User: How does this starting nanobody sit on the bacterial copper chaperone CopZ?

Target: MTQEIIQVEGMSCEHCKNAVESALAKLNGVSSAEVNLAKNNVRVEYNDSKANIERMKEAIEDQGYDVK

Nanobody: QVQLVESGGGVVQPGRSLRLSCAASGSLANLHGMGWYRQAPGKQRELVASIYIRSGRTNYADSVKGRFTISRDNSKNTMYLQMNSLKPEDTAVYYCYAVIRSYDAYYGPALYYYWGQGTQVTVSS

Backbone model:
Amino acid sequence: MTQEIIQVEGMSCEHCKNAVESALAKLNGVSSAEVNLAKNNVRVEYNDSKANIERMKEAIEDQGYDVK
Amino acid sequence: QVQLVESGGGVVQPGRSLRLSCAASGSLANLHGMGWYRQAPGKQRELVASIYIRSGRTNYADSVKGRFTISRDNSKNTMYLQMNSLKPEDTAVYYCYAVIRSYDAYYGPALYYYWGQGTQVTVSS
């Protein structure tokens, strides 16, 4: 399992947190996603044989947020 | 209001190239992304390629990776799809789309999709 922190702009609310966490949790190989609203990031834990960071960044951007 | 006009479609032989253009006009200040879908007769519409405006991140369907390239001319609000090594299975109507983001501080971003009229690409042996 690999752990990464992704910086995400525009998450200002619990709806934002839930949307990002749900989008990431749907991806094959992602075991957890935890948004930290105060730090504008999400911590992901994933199997790097099944998922990759670029797919996760795409999923976040598909929800309408900007990824750094 | 966003208007999208596709061009560059046509009939070509397998192995040849085409370049599609999508000219965007209207209220583009909050443009979040653009891309291309295609639909062949009797098939579901599928994403071909996309590009996110602020990050520049691109995405491609597995069936076109290495053959197609999406790009954007920021100065002209025009998006392109370079289609190389065309195959009969690439035959479809190609639609460009644009995503406008409206941000609400309590509910987050809302996304609004705009579509072009489509341009026919036919690859025939």

Model: All structures and binding effects here come from prediction rather than laboratory measurement. Numbering runs sequentially along each chain.

The binder's CDR2 faces an acidic surface: Arg54 forms salt bridges with target Glu9 and Asp66, and Arg57 with target Glu54 and Glu61. CDR3 covers target Gly64 and Tyr65 and reaches His15. Each round is compared with the reference, the best design so far.

User: What does R54Y do in CDR2?

Model: Predicted binding is greatly improved, making this the reference. The salt bridges go, but tyrosine lies against target Asp66, Val67 and Lys68, while binder Arg57 gains a hydrogen bond to the Lys68 backbone. Broad packing apparently outweighs charge pairing here.

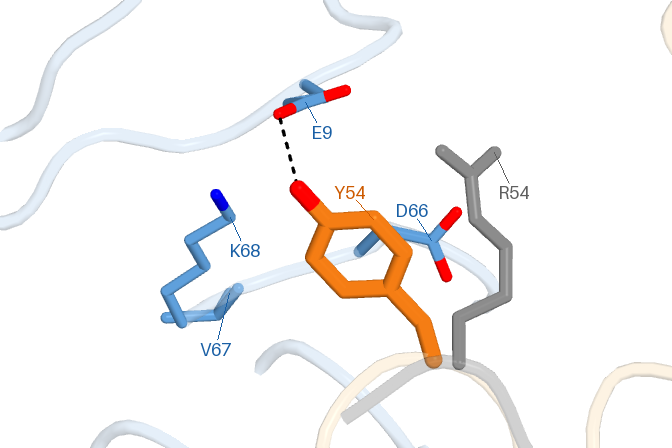
R54Y near target Glu9, Asp66, Val67 and Lys68, with the old side chain gray, the new orange and target residues blue. The close-ups each come from a single predicted structure, whose polar contacts are dashed; the text goes by what most predictions agree on, which may be fewer bonds.

User: And P109K, in CDR3?

Model: It brings a large predicted loss. Lysine keeps proline's contact with target Gly64 and Tyr65 and hydrogen-bonds to the Gln63 backbone, but binder Tyr107 leaves target His15. Proline's rigidity may hold the loop in shape.

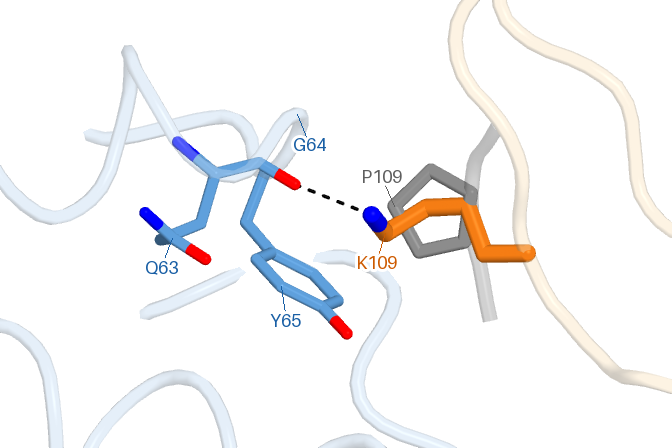
P109K beside target Gln63, Gly64 and Tyr65.

User: What about Y54F+S55T+Y106F?

Model: This is predicted to bind far worse, with no reliable pose. In the reference, Ser55 hydrogen-bonds to target Glu61 and Tyr106 rests on target His15. The edits remove both tyrosine hydroxyls and add a branch at 55, but their effects cannot be separated.

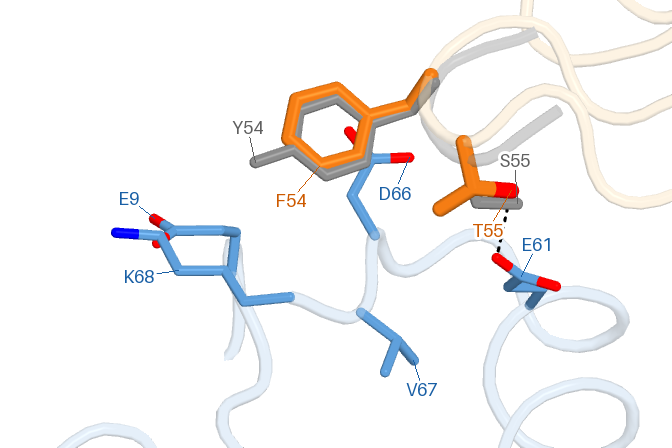
Y54F and S55T with target Glu9, Glu61 and Asp66 to Lys68.

User: How does Y54N+S55E+Y107T fare?

Model: Predicted binding is sharply reduced, and placement is uncertain. The rings that met the target's 66–68 stretch and His15 are gone, and glutamate could repel target Glu61. Any of these might contribute.

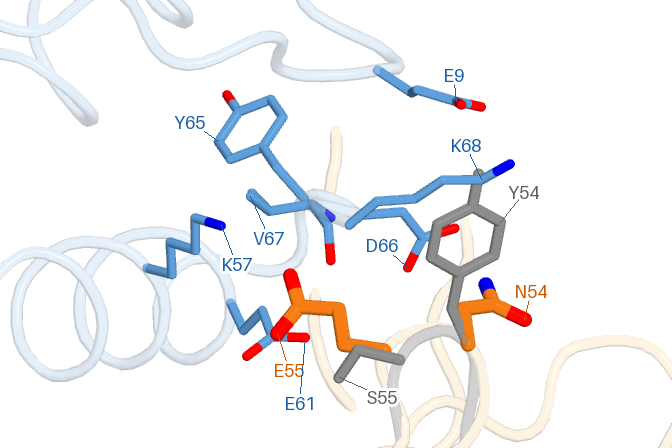
Y54N and S55E laid onto the reference pose, near target Glu61 and Tyr65 to Lys68.

User: What happens with Y54G?

Model: The predicted loss is large. Glycine makes no lasting contact where tyrosine covered target Asp66 to Lys68. Binder Arg57 also trades its Lys68 backbone bond for contact with target Glu61, so the ring may help position it.

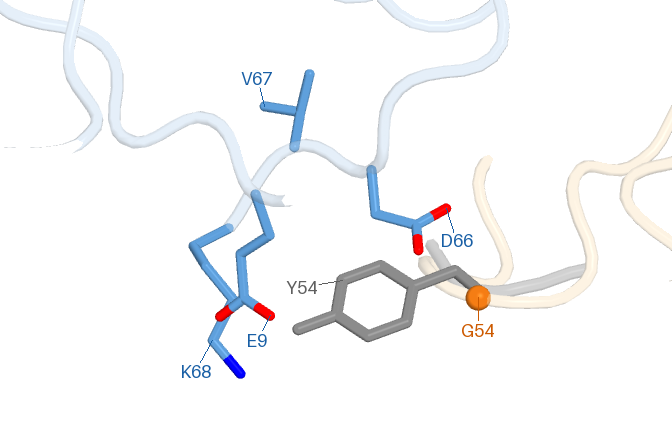
Y54G with target Glu9 and Asp66 to Lys68.

User: And Y54Q?

Model: It is predicted to bind much worse. Glutamine reaches only target Asp66, and binder Arg57 shifts the same way. A flexible polar chain seems a poor substitute for tyrosine's broad face.

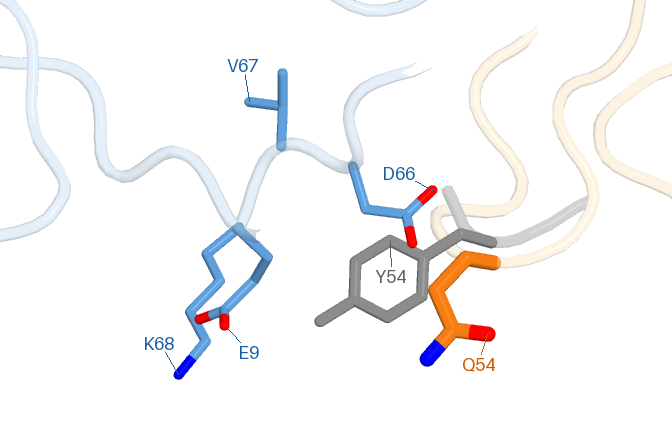
Y54Q with target Glu9 and Asp66 to Lys68.

User: What does Y52R+Y54R+Y106D give?

Model: Predicted binding is reduced. Arg52 turns tyrosine's hydrogen bond with target Asp62 into a salt bridge, and Arg54 regains its original pairings. However, contact with target Val67 and Lys68 goes, and Asp106 only grazes target Cys13 and His15. Lost packing may outweigh the added charge pairs.

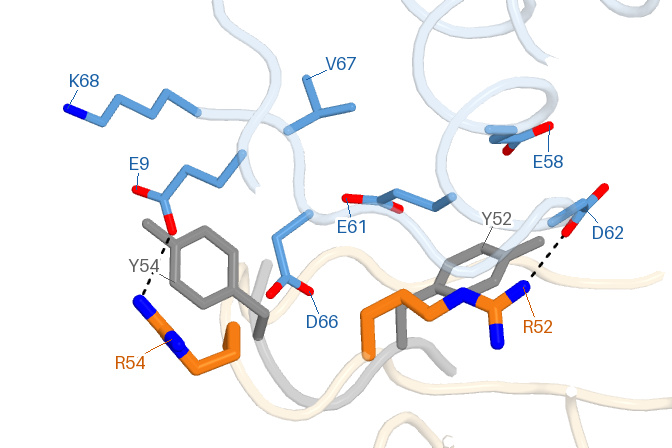
Y52R and Y54R near target Glu9, Glu61, Asp62 and Asp66.

User: What about R101S, in CDR3?

Model: A large predicted loss follows, with no dependable pose. Arginine lay on target Gly64, hydrogen-bonded to its backbone and paired with Asp66. Serine is uncharged and probably too short to bridge them.

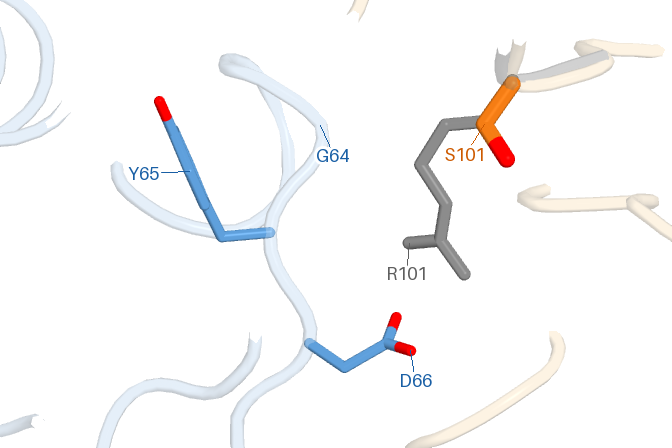
R101S laid onto the reference pose, by target Gly64, Tyr65 and Asp66.

User: And R101Y?

Model: This too is predicted to bind far worse, without a clear pose. Tyrosine offers bulk but no salt bridge to target Asp66, suggesting that arginine's charge and shape matter.

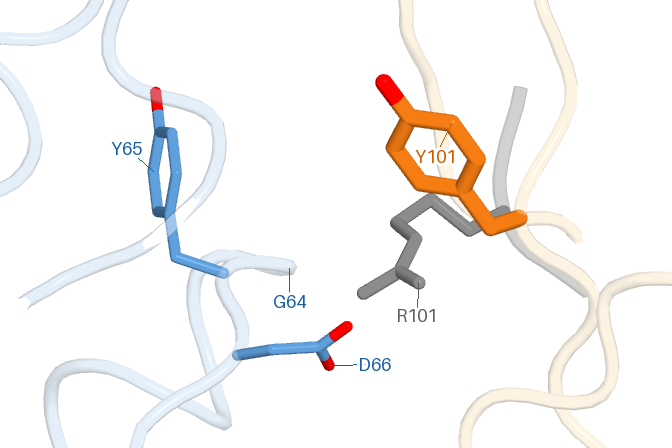
R101Y laid onto the reference pose, by target Gly64, Tyr65 and Asp66.

User: Back in CDR2, what does R57A do?

Model: Predicted binding is greatly reduced, and the pose becomes unreliable. Alanine cannot replace arginine's links to target Glu54, Glu61 and the Lys68 backbone. These apparently outweigh any repulsion from nearby target Lys57.

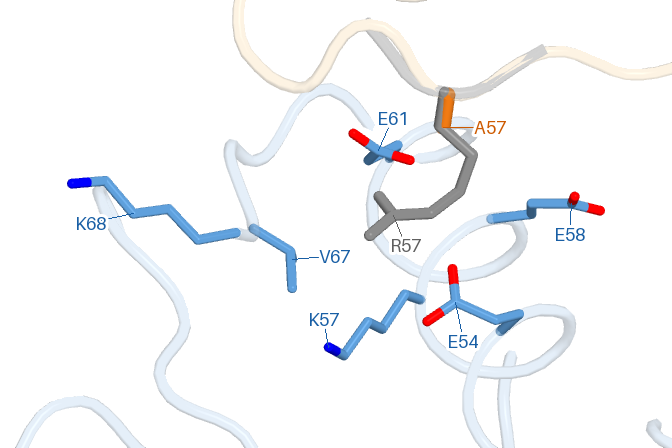
R57A laid onto the reference pose, near target Glu54, Lys57, Glu61 and Lys68.

User: How about Y54N+S55P+R101G?

Model: The predicted loss is large, with no trustworthy placement. Tyr54's packing, the hydroxyl that bonded target Glu61 and the charge that met target Asp66 vanish together, so their shares are unknown.

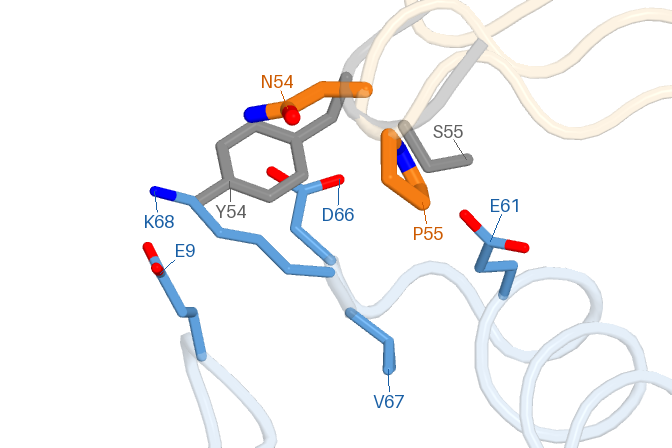
Y54N and S55P laid onto the reference pose, near target Glu61 and Asp66 to Lys68.

User: And Y52H+S55R+Y106L?

Model: It is predicted to bind worse. His52 hydrogen-bonds to target Glu61 instead of Asp62, Arg55 leaves Glu61 to lean on target Lys68, and Leu106 merely brushes target Cys13 and His15. Binder Arg57 loses its Lys68 bond, possibly crowded by Arg55, though no edit is isolated.

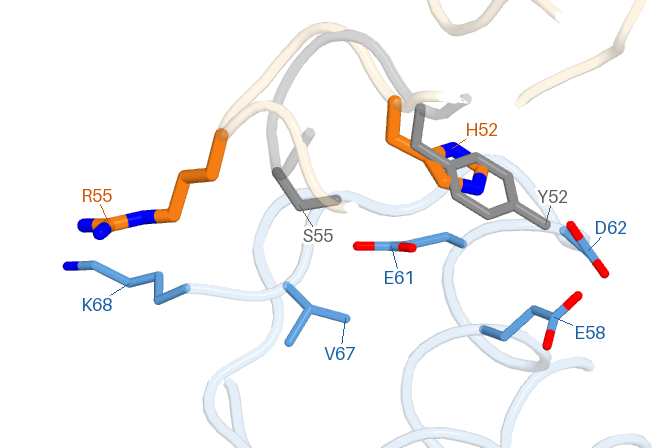
Y52H and S55R near target Glu61, Asp62 and Lys68.

User: What does P109Q do?

Model: Predicted binding is heavily reduced. Glutamine stays on target Tyr65 and hydrogen-bonds to the Gly64 backbone, but binder Tyr107 loses target His15, and binder Arg57 its Lys68 bond. As with lysine, a new hydrogen bond seems unable to replace proline's stiffness.

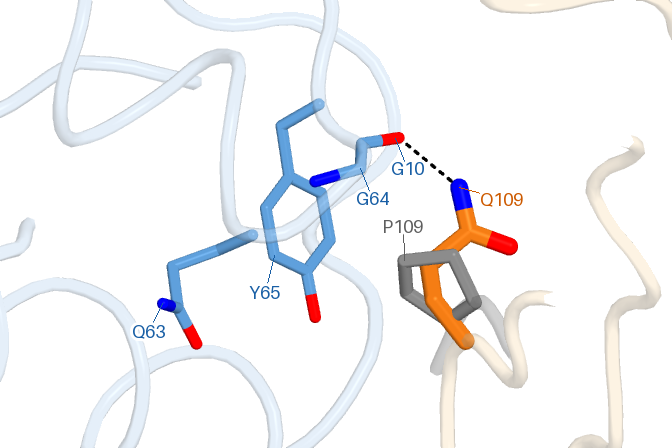
P109Q with target Gly10, Gln63, Gly64 and Tyr65.

User: What comes of G33A+Y103W+A105P?

Model: A predicted gain, and this becomes the reference. In CDR3, Tyr103 only skimmed the target in the previous reference, whereas the larger Trp103 settles against target Gly10 and Tyr65. Ala33 in CDR1 makes no stable contact, and Pro105, like alanine, just grazes target Ser12 and Cys13. Both might stiffen their loops, so tryptophan cannot take sole credit.

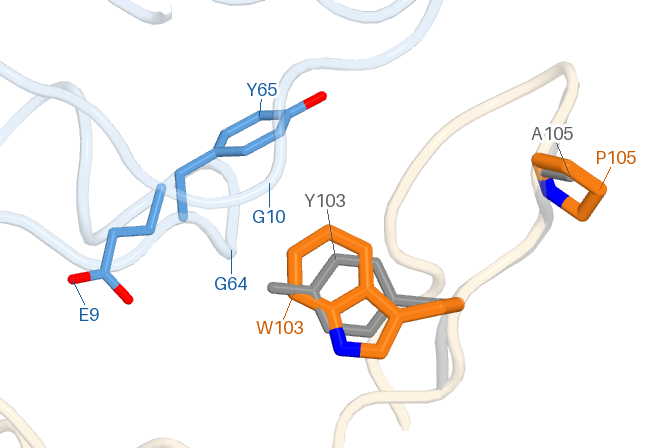
Y103W and A105P with target Glu9, Gly10, Gly64 and Tyr65.

User: And Y52K?

Model: Predicted binding is improved, so this is the new reference. Lysine gives up tyrosine's contact with target Glu58, but lies along Glu61 and Asp62 and replaces the Asp62 hydrogen bond with a salt bridge. Positive charge appears to suit this acidic helix. Arginine paired similarly, but its companion edits obscured its effect.

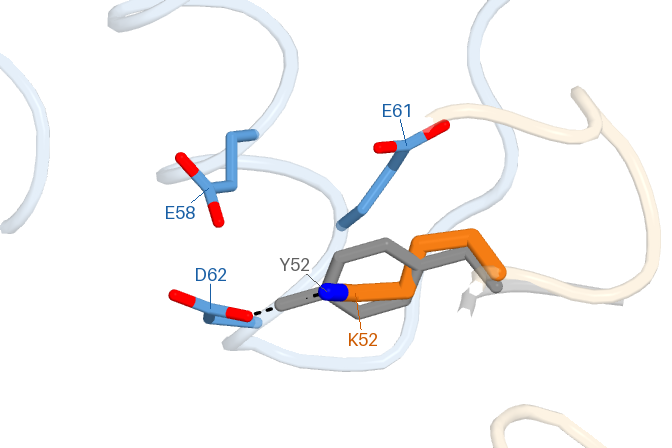
Y52K beside target Glu58, Glu61 and Asp62.

User: What about S55T+P105G+Y107F?

Model: It is predicted to bind far worse. The edited positions keep their contacts: Thr55 with target Glu61, Phe107 with His15, and Gly105 faintly with Ser12 and Cys13. Elsewhere, binder Tyr54 moves its hydrogen bond from target Glu9 to Lys68 and leaves Val67, while binder Arg57 loses its Lys68 bond. The contacts do not reveal which edit is responsible.

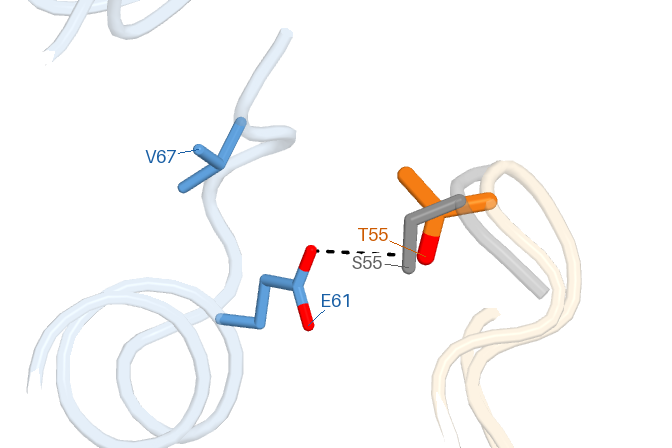
S55T with target Glu61 and Val67.

User: Which design is best overall?

Model: The one carrying G33A+Y52K+R54Y+Y103W+A105P, which has a confidently modelled interface and is predicted to bind far better than the start.

Sequence: QVQLVESGGGVVQPGRSLRLSCAASGSLANLHAMGWYRQAPGKQRELVASIKIYSGRTNYADSVKGRFTISRDNSKNTMYLQMNSLKPEDTAVYYCYAVIRSWDPYYGPALYYYWGQGTQVTVSS

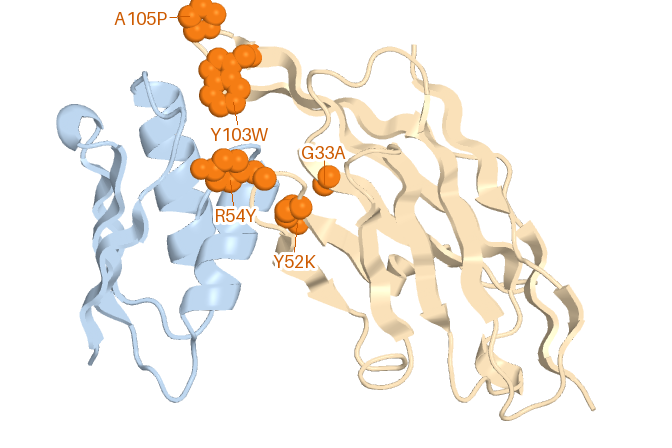
The final complex, with the target pale blue, the binder pale orange and changed side chains as orange spheres.

User: What does this target want from a binder?

Model: The predictions favor positive charge at specific binder positions: Lys52 for target Asp62, Arg57 for target Glu54 and Glu61, and Arg101 for target Asp66. At 54 they favor tyrosine, spread across target Asp66 to Lys68, and at 109 proline, over target Gly64 and Tyr65.

Support is less direct for binder Trp103 on target Gly10 and Tyr65, Ser55 at target Glu61, and Tyr106 and Tyr107 near target His15, since these changed only in combinations.

The predictions argue against removing the charge at 57 or 101, putting glycine or a flexible polar chain at 54, and trading Pro109 for an extra hydrogen bond.